Self-Test: Side Chains and Their Effects on a Minibinder for a UPF0033 Domain Protein

The target is the UPF0033 domain-containing protein from Saccharolobus caldissimus.

Target sequence: MIKRNFISINKEFINPYDANINGKNMSSLKIYKELDLTSSSCAGPIGELSSVVDELREDEAVKVILGDEATKKDITLWVKKRGLKLIQESQEGNKYILLIGK

Starting minibinder sequence: PSRREAIAAAVRRLKALVDEKAKRKGKSSSVLVKFISSSPASFSPEILRAVAKGDAIRAMGNLASKAPPSLRSELSSSFRSIFLADD

Computed backbone of the complex, before any changes:
């Protein structure tokens, strides 16, 4: 998996002991990519996300970091329209963090 | 068809997709259409494929990601009202 970056997950998102979120078995879920989009707004993040989610497998998720609530709301609407799963959402200070899967 | 011809066709098709969606929502498409018209050099193969599939959201999102910072707010507002808002 040289071209896929599987990060050993800290306790914030993927913890085997807390992993059953939204009916998924988090102990088998891997982060395919982490996208820091805090400098982007609405339309830009969707373009990058569209490309990344096409590469996702069923046991993978993309972690997305966003810089404002309006963009987070827009991405959440897009996830629903796309038929994707919002596995987890959280907030760290002024950053909004989403785990998106298939 | 040449790359130039493929891009010109994609520009026309994306404008039509945006116009049609905006009309259904009672929204103006002029901001997005003007940006599309001014950005033929930004039409990557990925955008061409999205347009060919009729995926205006993916095409516009990808194209807008290449916009200068001065246009981002205006583009985002128009994109949201046309494609993401429920009404």
């Amino acid at each position: 998996m040289i071209k896929r970056n599987f990060i050993s997950i800290n306790k914030e998102f993927i913890n085997p002991y807390d992993a059953n979120i939204n009916g998924k078995n988090m102990s088998s879920l891997k982060i395919y990519k982490e996208l820091d989009l805090t400098s982007s707004s609405c339309a830009g993040p969707i373009g990058e996300l569209s490309s990344v989610v096409d590469e996702l497998r069923e046991d993978e998720a993309v972690k997305v970091i966003l810089g404002d609530e309006a963009t987070k709301k827009d991405i959440t609407l897009w996830v629903k329209k796309r038929g994707l799963k919002l596995i987890q959402e959280s907030q760290e200070g002024n950053k909004y963090i989403l785990l998106i899967g298939k | 068809p040449s790359r130039r011809e493929a891009i010109a066709a994609a520009v026309r098709r994306l404008k039509a997709l945006v116009d049609e969606k905006a009309k259904r929502k009672g929204k103006s498409s002029s901001v997005l259409v003007k940006f599309i018209s001014s950005s033929p050099a930004s039409f990557s193969p990925e955008i061409l494929r999205a347009v060919a599939k009729g995926d205006a959201i993916r095409a516009m999102g990808n194209l807008a990601s290449k916009a200068p910072p001065s246009l981002r707010s205006e583009l985002s507002s128009s994109f949201r009202s046309i494609f993401l808002a429920d009404d």

Every structure and every binding effect described here comes from computation; none has been measured in a laboratory.

Trial 1. What happens when the starting design takes two substitutions, G to V at position 61 and R to K at position 80? G61, on the binder's helix 4, lies lightly against the target's A43, G44 and G47. R80, on helix 5, rests on the target's D74 and forms a salt bridge with it.

Result: Predicted binding is much weaker, and the starting design remains the current lead. The model finds no trustworthy placement for the variant, so no new contacts can be read. K keeps the positive charge at position 80, so the added bulk of V at position 61 may be the larger problem, but the pair was not separated.

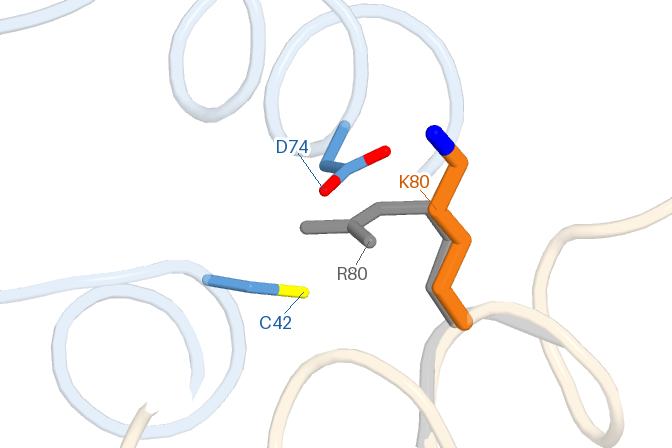
Close-up of R to K at position 80, old side chain gray, new one orange, and the target's C42 and D74 blue, with the variant laid onto the earlier design's pose. These views use one predicted model apiece and draw its polar contacts as dashes; some don't hold up in repeat predictions, and the text doesn't count them.

Trial 2. How does the lead respond to E to Q at position 46, S to H at position 76 and F to L at position 79? On the binder's helix 3, E46 hydrogen-bonds to the target's S51. On helix 5, S76 hydrogen-bonds to the target's S41, while F79 sits against C42, A43 and I46.

Result: The modelled interaction gets much weaker, and the lead is unchanged. Again the binder has no reliable position on the target. L is greasy but lacks the aromatic ring of F, which may matter at position 79; with three substitutions at once, the blame cannot be assigned.

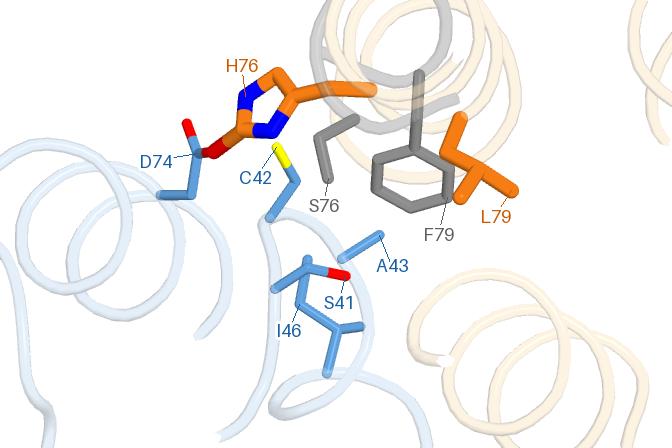
Close-up of S to H at position 76 and F to L at position 79, with the target's S41, C42, A43, I46 and D74.

Trial 3. What if the lead carries E to L at position 46, R to V at position 58 and F to E at position 79? E46 hydrogen-bonds to the target's S51, and F79 covers C42, A43 and I46. R58, on the binder's helix 4, rests on the target's S50 and forms a salt bridge with D54, but also lies near the target's R82, a like charge.

Result: Much weaker predicted binding, with no dependable pose; the current lead stays. One plausible factor is the negative charge of E replacing a greasy ring beside A43 and I46, though the other two substitutions also remove polar or charged groups.

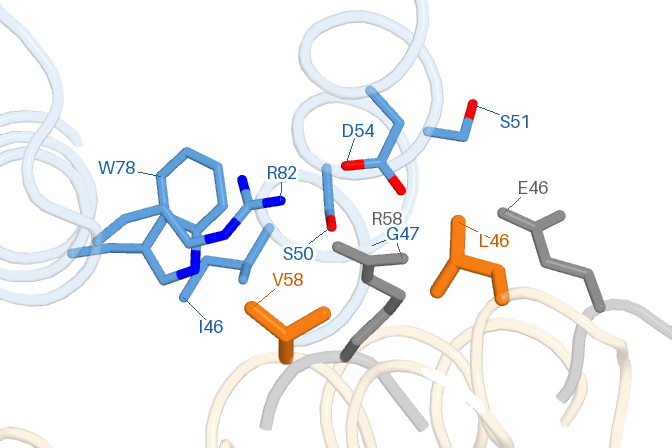
Close-up of R to V at position 58 and E to L at position 46, with the target's I46, G47, S50, S51, D54, W78 and R82.

Trial 4. Do S to N at position 39, N to L at position 62 and S to A at position 78 change the lead? S39 on helix 2 and S78 on helix 5 have no steady contact with the target. N62, on helix 4, lies against the target's G47.

Result: Predicted binding is about the same, so the substitutions are not carried forward. L62 still covers the target's G47, and N39 and A78 remain without steady contacts. The unchanged R58 gains a hydrogen bond to the backbone of S50. The small effect fits a set of substitutions that leaves the main contacts in place.

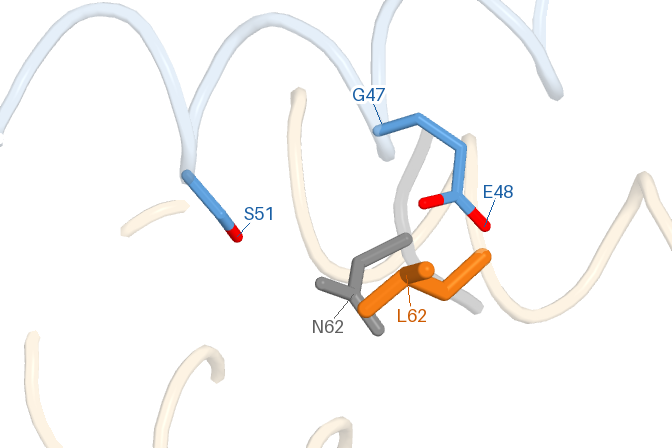
Close-up of N to L at position 62, with the target's G47, E48 and S51.

Trial 5. What does a single substitution, S to W at position 76, do? In the lead, this small helix 5 residue hydrogen-bonds to the target's S41.

Result: The modelled interaction gets weaker, and the lead holds. No confident arrangement emerges from the model. Here the substitution stands alone, so the loss belongs to W76; its large, mostly greasy ring system is probably a poor replacement for a small polar group at this spot.

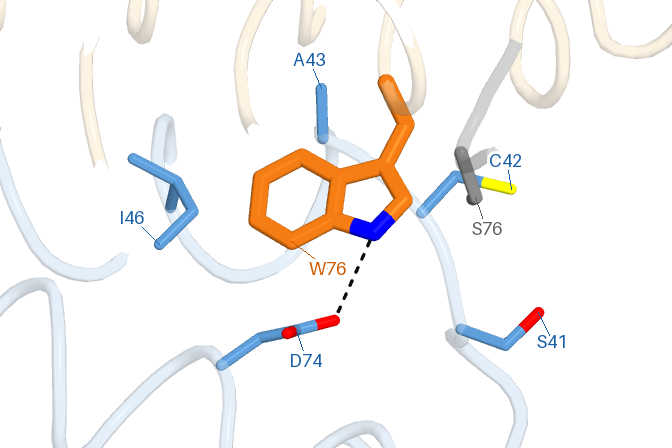
Close-up of S to W at position 76, with the target's S41, C42, A43, I46 and D74.

Trial 6. What follows from G to S at position 61 alone? G61 has only light contact with the target's A43, G44 and G47.

Result: There is little change in predicted binding, and the lead is kept. S61 forms hydrogen bonds to the backbone of the target's A43, G44 and G47 and also touches I46. Elsewhere, however, S76 loses its hydrogen bond to S41 and F79 loses its contact with C42. These gains and losses may roughly cancel.

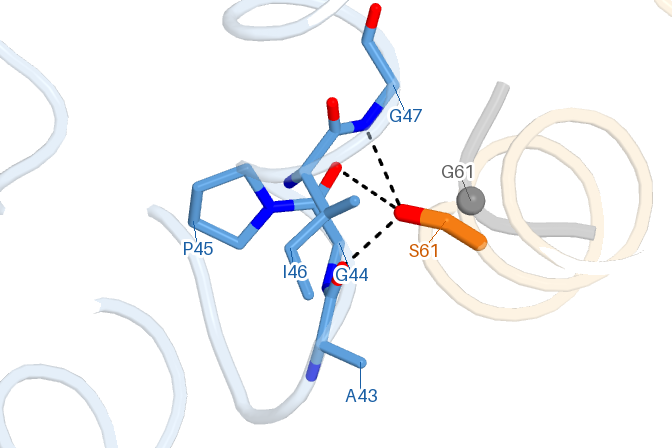
Close-up of G to S at position 61, with the target's A43, G44, P45, I46 and G47.

Trial 7. Can position 84 change from L to R? L84, near the end of the binder's helix 5, rests on the target's I46 and D74.

Result: Predicted binding is much weaker, and the current lead survives. The variant cannot be placed with confidence. As the only substitution, R84 accounts for the drop; a likely reason is that a charged side chain replaces a greasy one beside I46, even though the target's acidic D74 is close by.

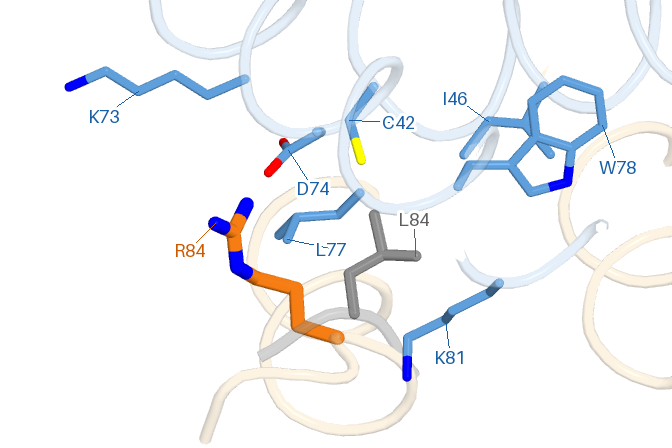
Close-up of L to R at position 84, with the target's C42, I46, K73, D74, L77, W78 and K81, the variant laid onto the earlier design's pose.

Trial 8. How does the lead fare with S to T at position 76 and F to W at position 79? S76 hydrogen-bonds to the target's S41, and F79 covers C42, A43 and I46.

Result: The modelled interaction gets much weaker, so neither substitution is adopted. No clear pose results. W keeps an aromatic ring at position 79 but is larger than F, and the extra size may not fit; T76 could contribute too, since the two were changed together.

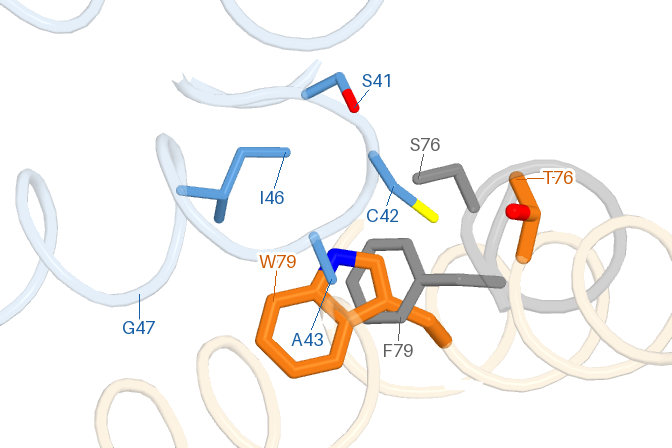
Close-up of F to W at position 79 and S to T at position 76, with the target's S41, C42, A43, I46 and G47.

Trial 9. What is the effect of E to I at position 46, R to T at position 80 and L to I at position 84? E46 hydrogen-bonds to the target's S51, R80 pairs with the acidic D74, and L84 lies on I46 and D74.

Result: A large loss of predicted binding, leaving the lead in place. The model offers no settled interface. T80 cannot form the salt bridge that R80 makes with the target's D74, which may be part of the cause, but the trial does not isolate any of its three substitutions.

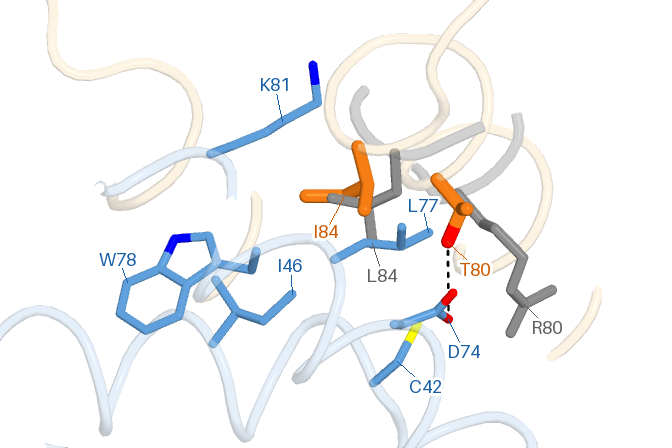
Close-up of L to I at position 84 and R to T at position 80, with the target's C42, I46, D74, L77, W78 and K81.

Trial 10. What if L becomes S at position 84, with nothing else altered? L84 still sits against the target's I46 and D74.

Result: Predicted binding is much weaker; the lead does not change. The binder's placement is not reliable. S is smaller and polar, so it probably cannot supply the greasy contact that L gives to I46.

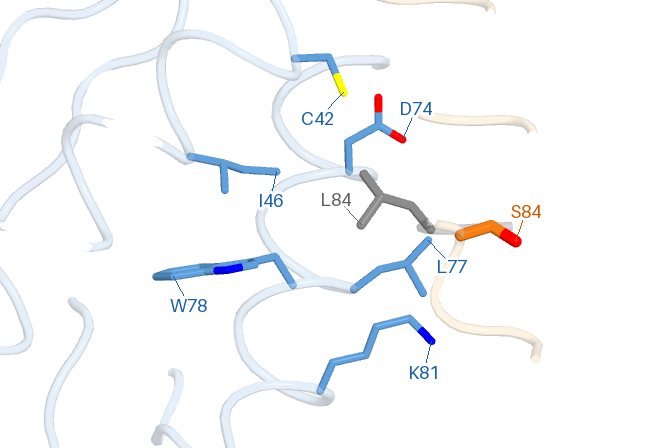
Close-up of L to S at position 84, with the target's C42, I46, D74, L77, W78 and K81, the variant laid onto the earlier design's pose.

Trial 11. What do R to Q at position 58, S to G at position 65 and S to R at position 76 do together? R58 contacts the target's S50, pairs with D54 and sits near the like-charged R82. S65, on helix 4, rests on the target's G44, and S76 hydrogen-bonds to S41.

Result: The modelled interaction gets stronger, and this variant becomes the current lead. R76 now forms salt bridges with the target's D68 and D74, hydrogen-bonds to T71 and touches C42 and A70. Q58 touches S50 and S51, while G65 only grazes G44. The binder's K53 also gains a salt bridge with D54. Opposite charges around R76 are a likely contributor, though the three substitutions share the credit.

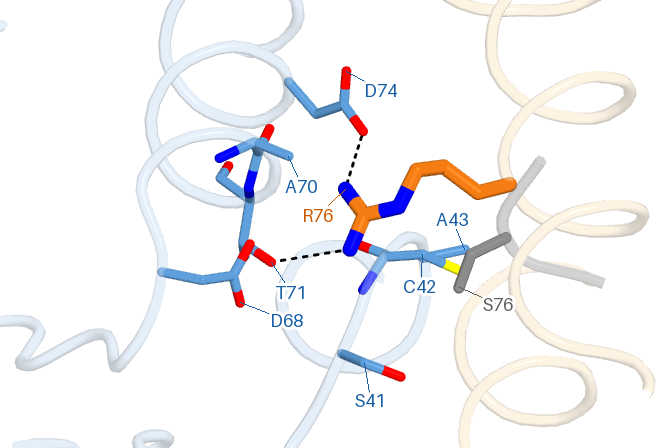
Close-up of S to R at position 76, with the target's S41, C42, A43, D68, A70, T71 and D74.

Trial 12. Starting from this new lead, what happens with A to I at position 64 and R to T at position 80? A64, on helix 4, lightly touches the target's A43. R80 keeps its salt bridge with D74.

Result: Much weaker predicted binding, and the lead from trial 11 stands. The pose is uncertain. T80 has no charge to offer D74, a probable cost, but the bulkier I64 may also do harm.

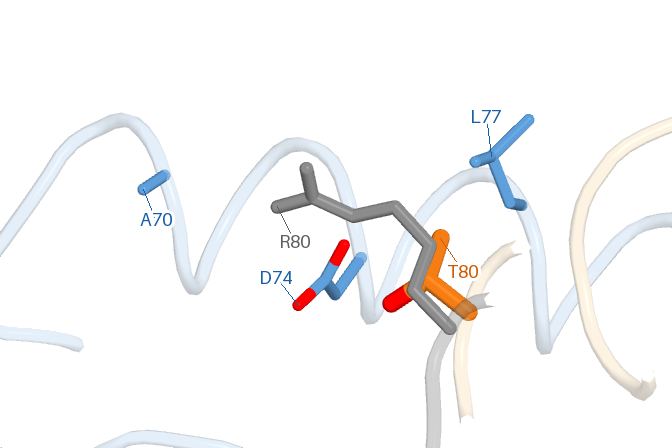
Close-up of R to T at position 80, with the target's A70, D74 and L77.

Trial 13. How does the lead respond to E to R at position 46, L to A at position 84 and A to V at position 85? E46 hydrogen-bonds to the target's S51. L84 now covers I46, D74, L77 and W78, and A85, in the loop after helix 5, just reaches K81.

Result: The modelled interaction gets much weaker, and the lead is retained. No credible interface appears. A is greasy but much smaller than L, so lost contact area at position 84 is a reasonable suspect among the three.

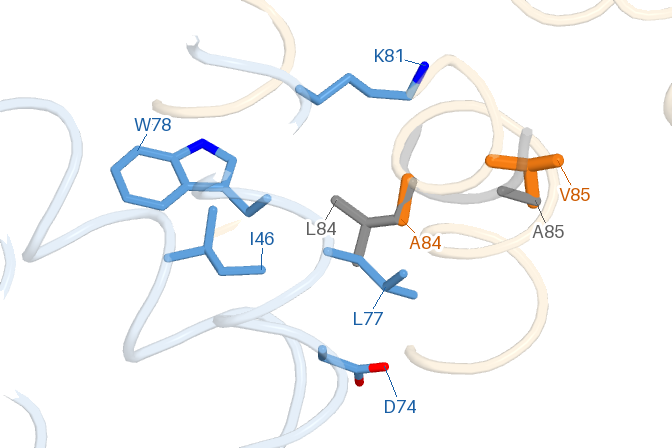
Close-up of L to A at position 84 and A to V at position 85, with the target's I46, D74, L77, W78 and K81, the variant laid onto the earlier design's pose.

Trial 14. What does F to Y at position 79 do on its own? In the lead, F79 rests on the target's A43 and I46.

Result: Predicted binding is stronger, and Y79 is carried forward in a new current lead. Y79 covers the same A43 and I46. The backbone of the binder's G65 gains a hydrogen bond to S41, while Q58 loses its contact with S51 and N62 loses a hydrogen bond to the backbone of E48. Y preserves the aromatic ring, but these mixed contacts do not explain the improvement.

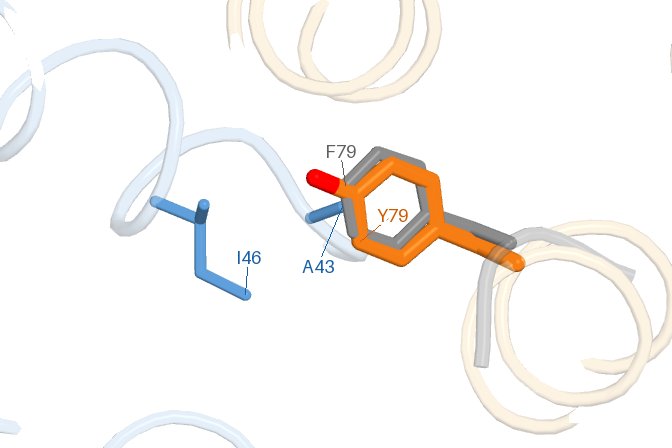
Close-up of F to Y at position 79, with the target's A43 and I46.

Trial 15. What if the lead takes I to Y at position 57, G to L at position 61 and F to E at position 83? On helix 4, I57 lightly touches the target's I46 and W78, and G61 lies close to A43, G44 and G47. F83, on helix 5, brushes K81.

Result: Predicted binding is much weaker, so the lead stays as it was. Y57 contacts L77, W78 and K81 and hydrogen-bonds to the backbone of D74; L61 covers I46, D74 and W78; E83 has no steady contact. The binder shifts, and N62 loses G47. Bulk at position 61 may force that shift, but the contacts alone do not explain so large a loss.

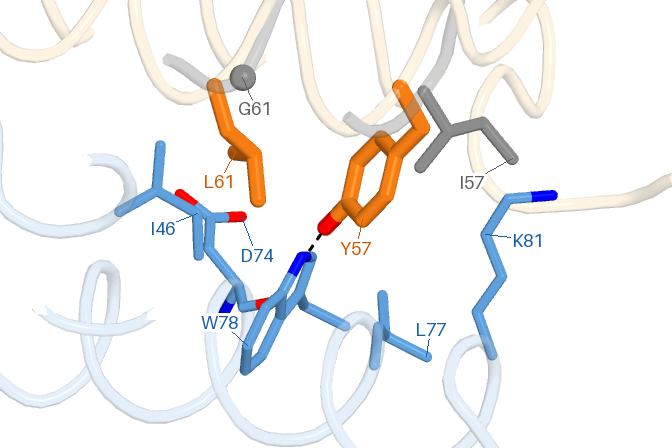
Close-up of G to L at position 61 and I to Y at position 57, with the target's I46, D74, L77, W78 and K81, the old binder laid onto the new pose.

Trial 16. How do N to L at position 62, L to M at position 75 and L to V at position 84 act on the lead? N62 lies against the target's G47, L75 on helix 5 grazes C42, and L84 covers I46, D74, L77 and W78.

Result: The modelled interaction gets much weaker, and none of the three is kept. L62 touches G47 and E48, and M75 has no steady contact. V84 retains only L77, and the backbone hydrogen bond from G65 to S41 disappears. The shorter V probably covers too little of the target, although the trial does not isolate it.

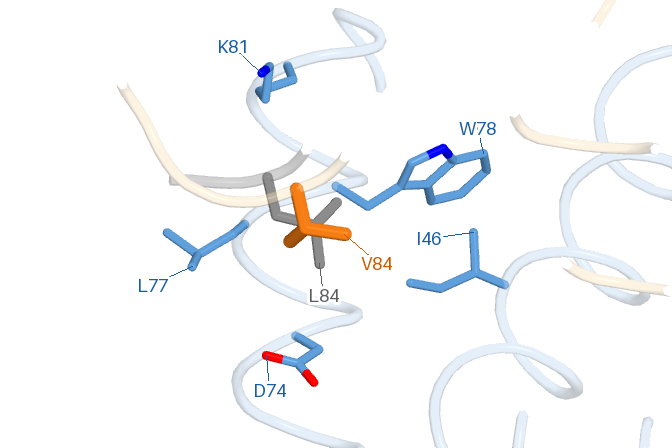
Close-up of L to V at position 84, with the target's I46, D74, L77, W78 and K81.

Trial 17. What happens when I becomes V at position 57 and N becomes L at position 62? I57 has light contact with the target's I46 and W78, and N62 rests on G47.

Result: Predicted binding is stronger, and the pair forms the new current lead. V57 and L62 keep the contacts of the residues they replace. The unchanged Q58 now touches the target's G47 and hydrogen-bonds to its backbone. That added contact may help, but the gain cannot be divided between the two substitutions.

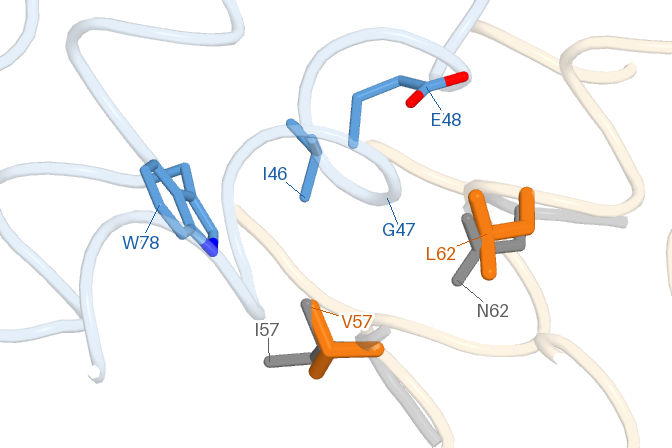
Close-up of N to L at position 62 and I to V at position 57, with the target's I46, G47, E48 and W78.

Trial 18. Does the lead change with R to F at position 3 and R to E at position 72? R3, on helix 1, has no steady contact with the target. R72, on helix 5, touches and hydrogen-bonds to the target's S41.

Result: Predicted binding holds about level, and the lead is not replaced. F3 still has no steady contact, and E72 both touches and hydrogen-bonds to S41. Since S41 is uncharged, either charged side chain may serve there.

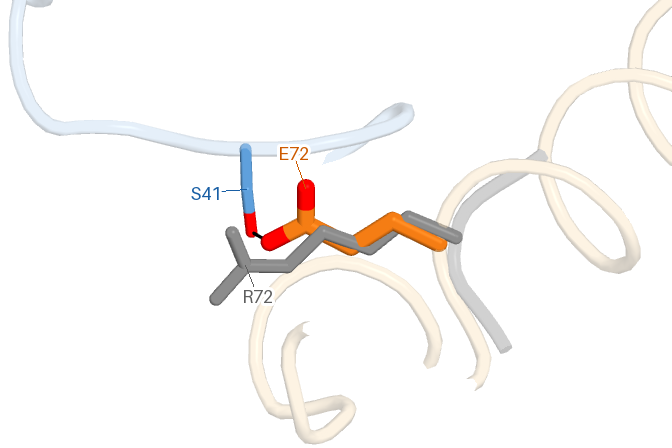
Close-up of R to E at position 72, with the target's S41.

Trial 19. What do G to M at position 61 and R to I at position 76 do to the lead? G61 forms a backbone-to-backbone hydrogen bond with the target's G44. R76 pairs with D68 and D74, hydrogen-bonds to T71, and touches C42 and A70.

Result: The modelled interaction gets much weaker, and the lead is unchanged. The model no longer places the binder convincingly. I76 cannot form salt bridges with the target's acids, and M61 adds bulk; either or both could be responsible.

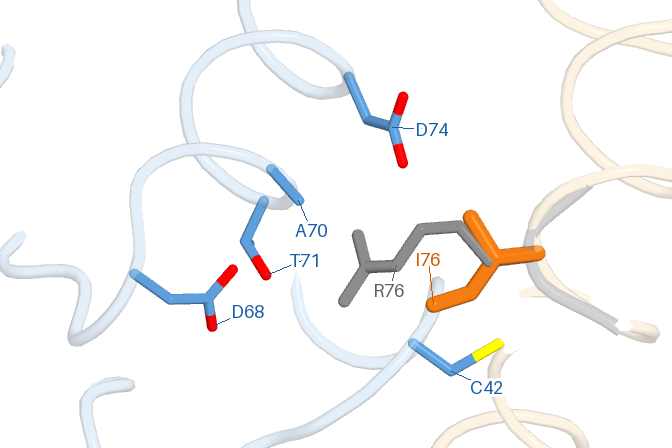
Close-up of R to I at position 76, with the target's C42, D68, A70, T71 and D74, the variant laid onto the earlier design's pose.

The overall best design is the lead from trial 17. Relative to the start it carries V57, Q58, L62, G65, R76 and Y79; its predicted binding is far stronger, and its modelled pose is confident.

Final minibinder sequence: PSRREAIAAAVRRLKALVDEKAKRKGKSSSVLVKFISSSPASFSPEILRAVAKGDAVQAMGLLAGKAPPSLRSELRSSYRSIFLADD

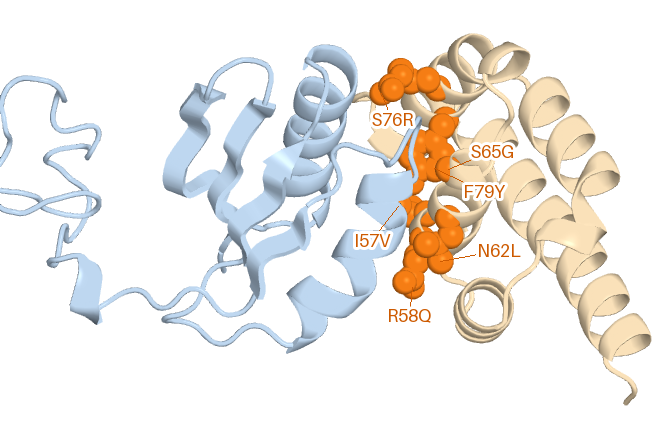
The whole final complex, with the target pale blue, the binder pale orange, and the side chains that differ from the start shown as orange spheres.

What does this target want from a binder? The predictions favor a greasy anchor, an aromatic ring and well-placed positive charge along the binder's helix 5. Position 84 gives the clearest lesson: keep L against the target's I46, D74, L77 and W78. R and S each cause a large predicted loss alone, and I, A and V appear only in combinations that also lose heavily.

At position 79, Y is favored over F beside the target's A43 and I46. L, E and W all occur in much weaker combinations, so avoiding them is sensible but less certain. At position 76, R suits the acidic D68 and D74, although it arrived with two other substitutions. W is weaker there by itself; H, T and I fare badly only in company. R80 also faces D74 and is best kept, since K and T appear only in much weaker combinations.

On helix 4, position 61 favors a small residue: G is retained, S is tolerated, and V, L and M all appear in combinations with large losses. Q58, G65, V57 and L62 belong to the best design, but their separate contributions remain unknown. L62 has also appeared in a neutral and a much weaker combination, so it is no guarantee of improvement.

Position 72 appears tolerant, as E keeps the contact R makes with the target's S41. Position 46 is unresolved: every replacement of E was tested alongside other substitutions, and E46 has no listed contact in the final interface. Above all, the predictions favor avoiding bulk at position 61, loss of the L anchor at position 84, and loss of positive charge near the target's D68 and D74.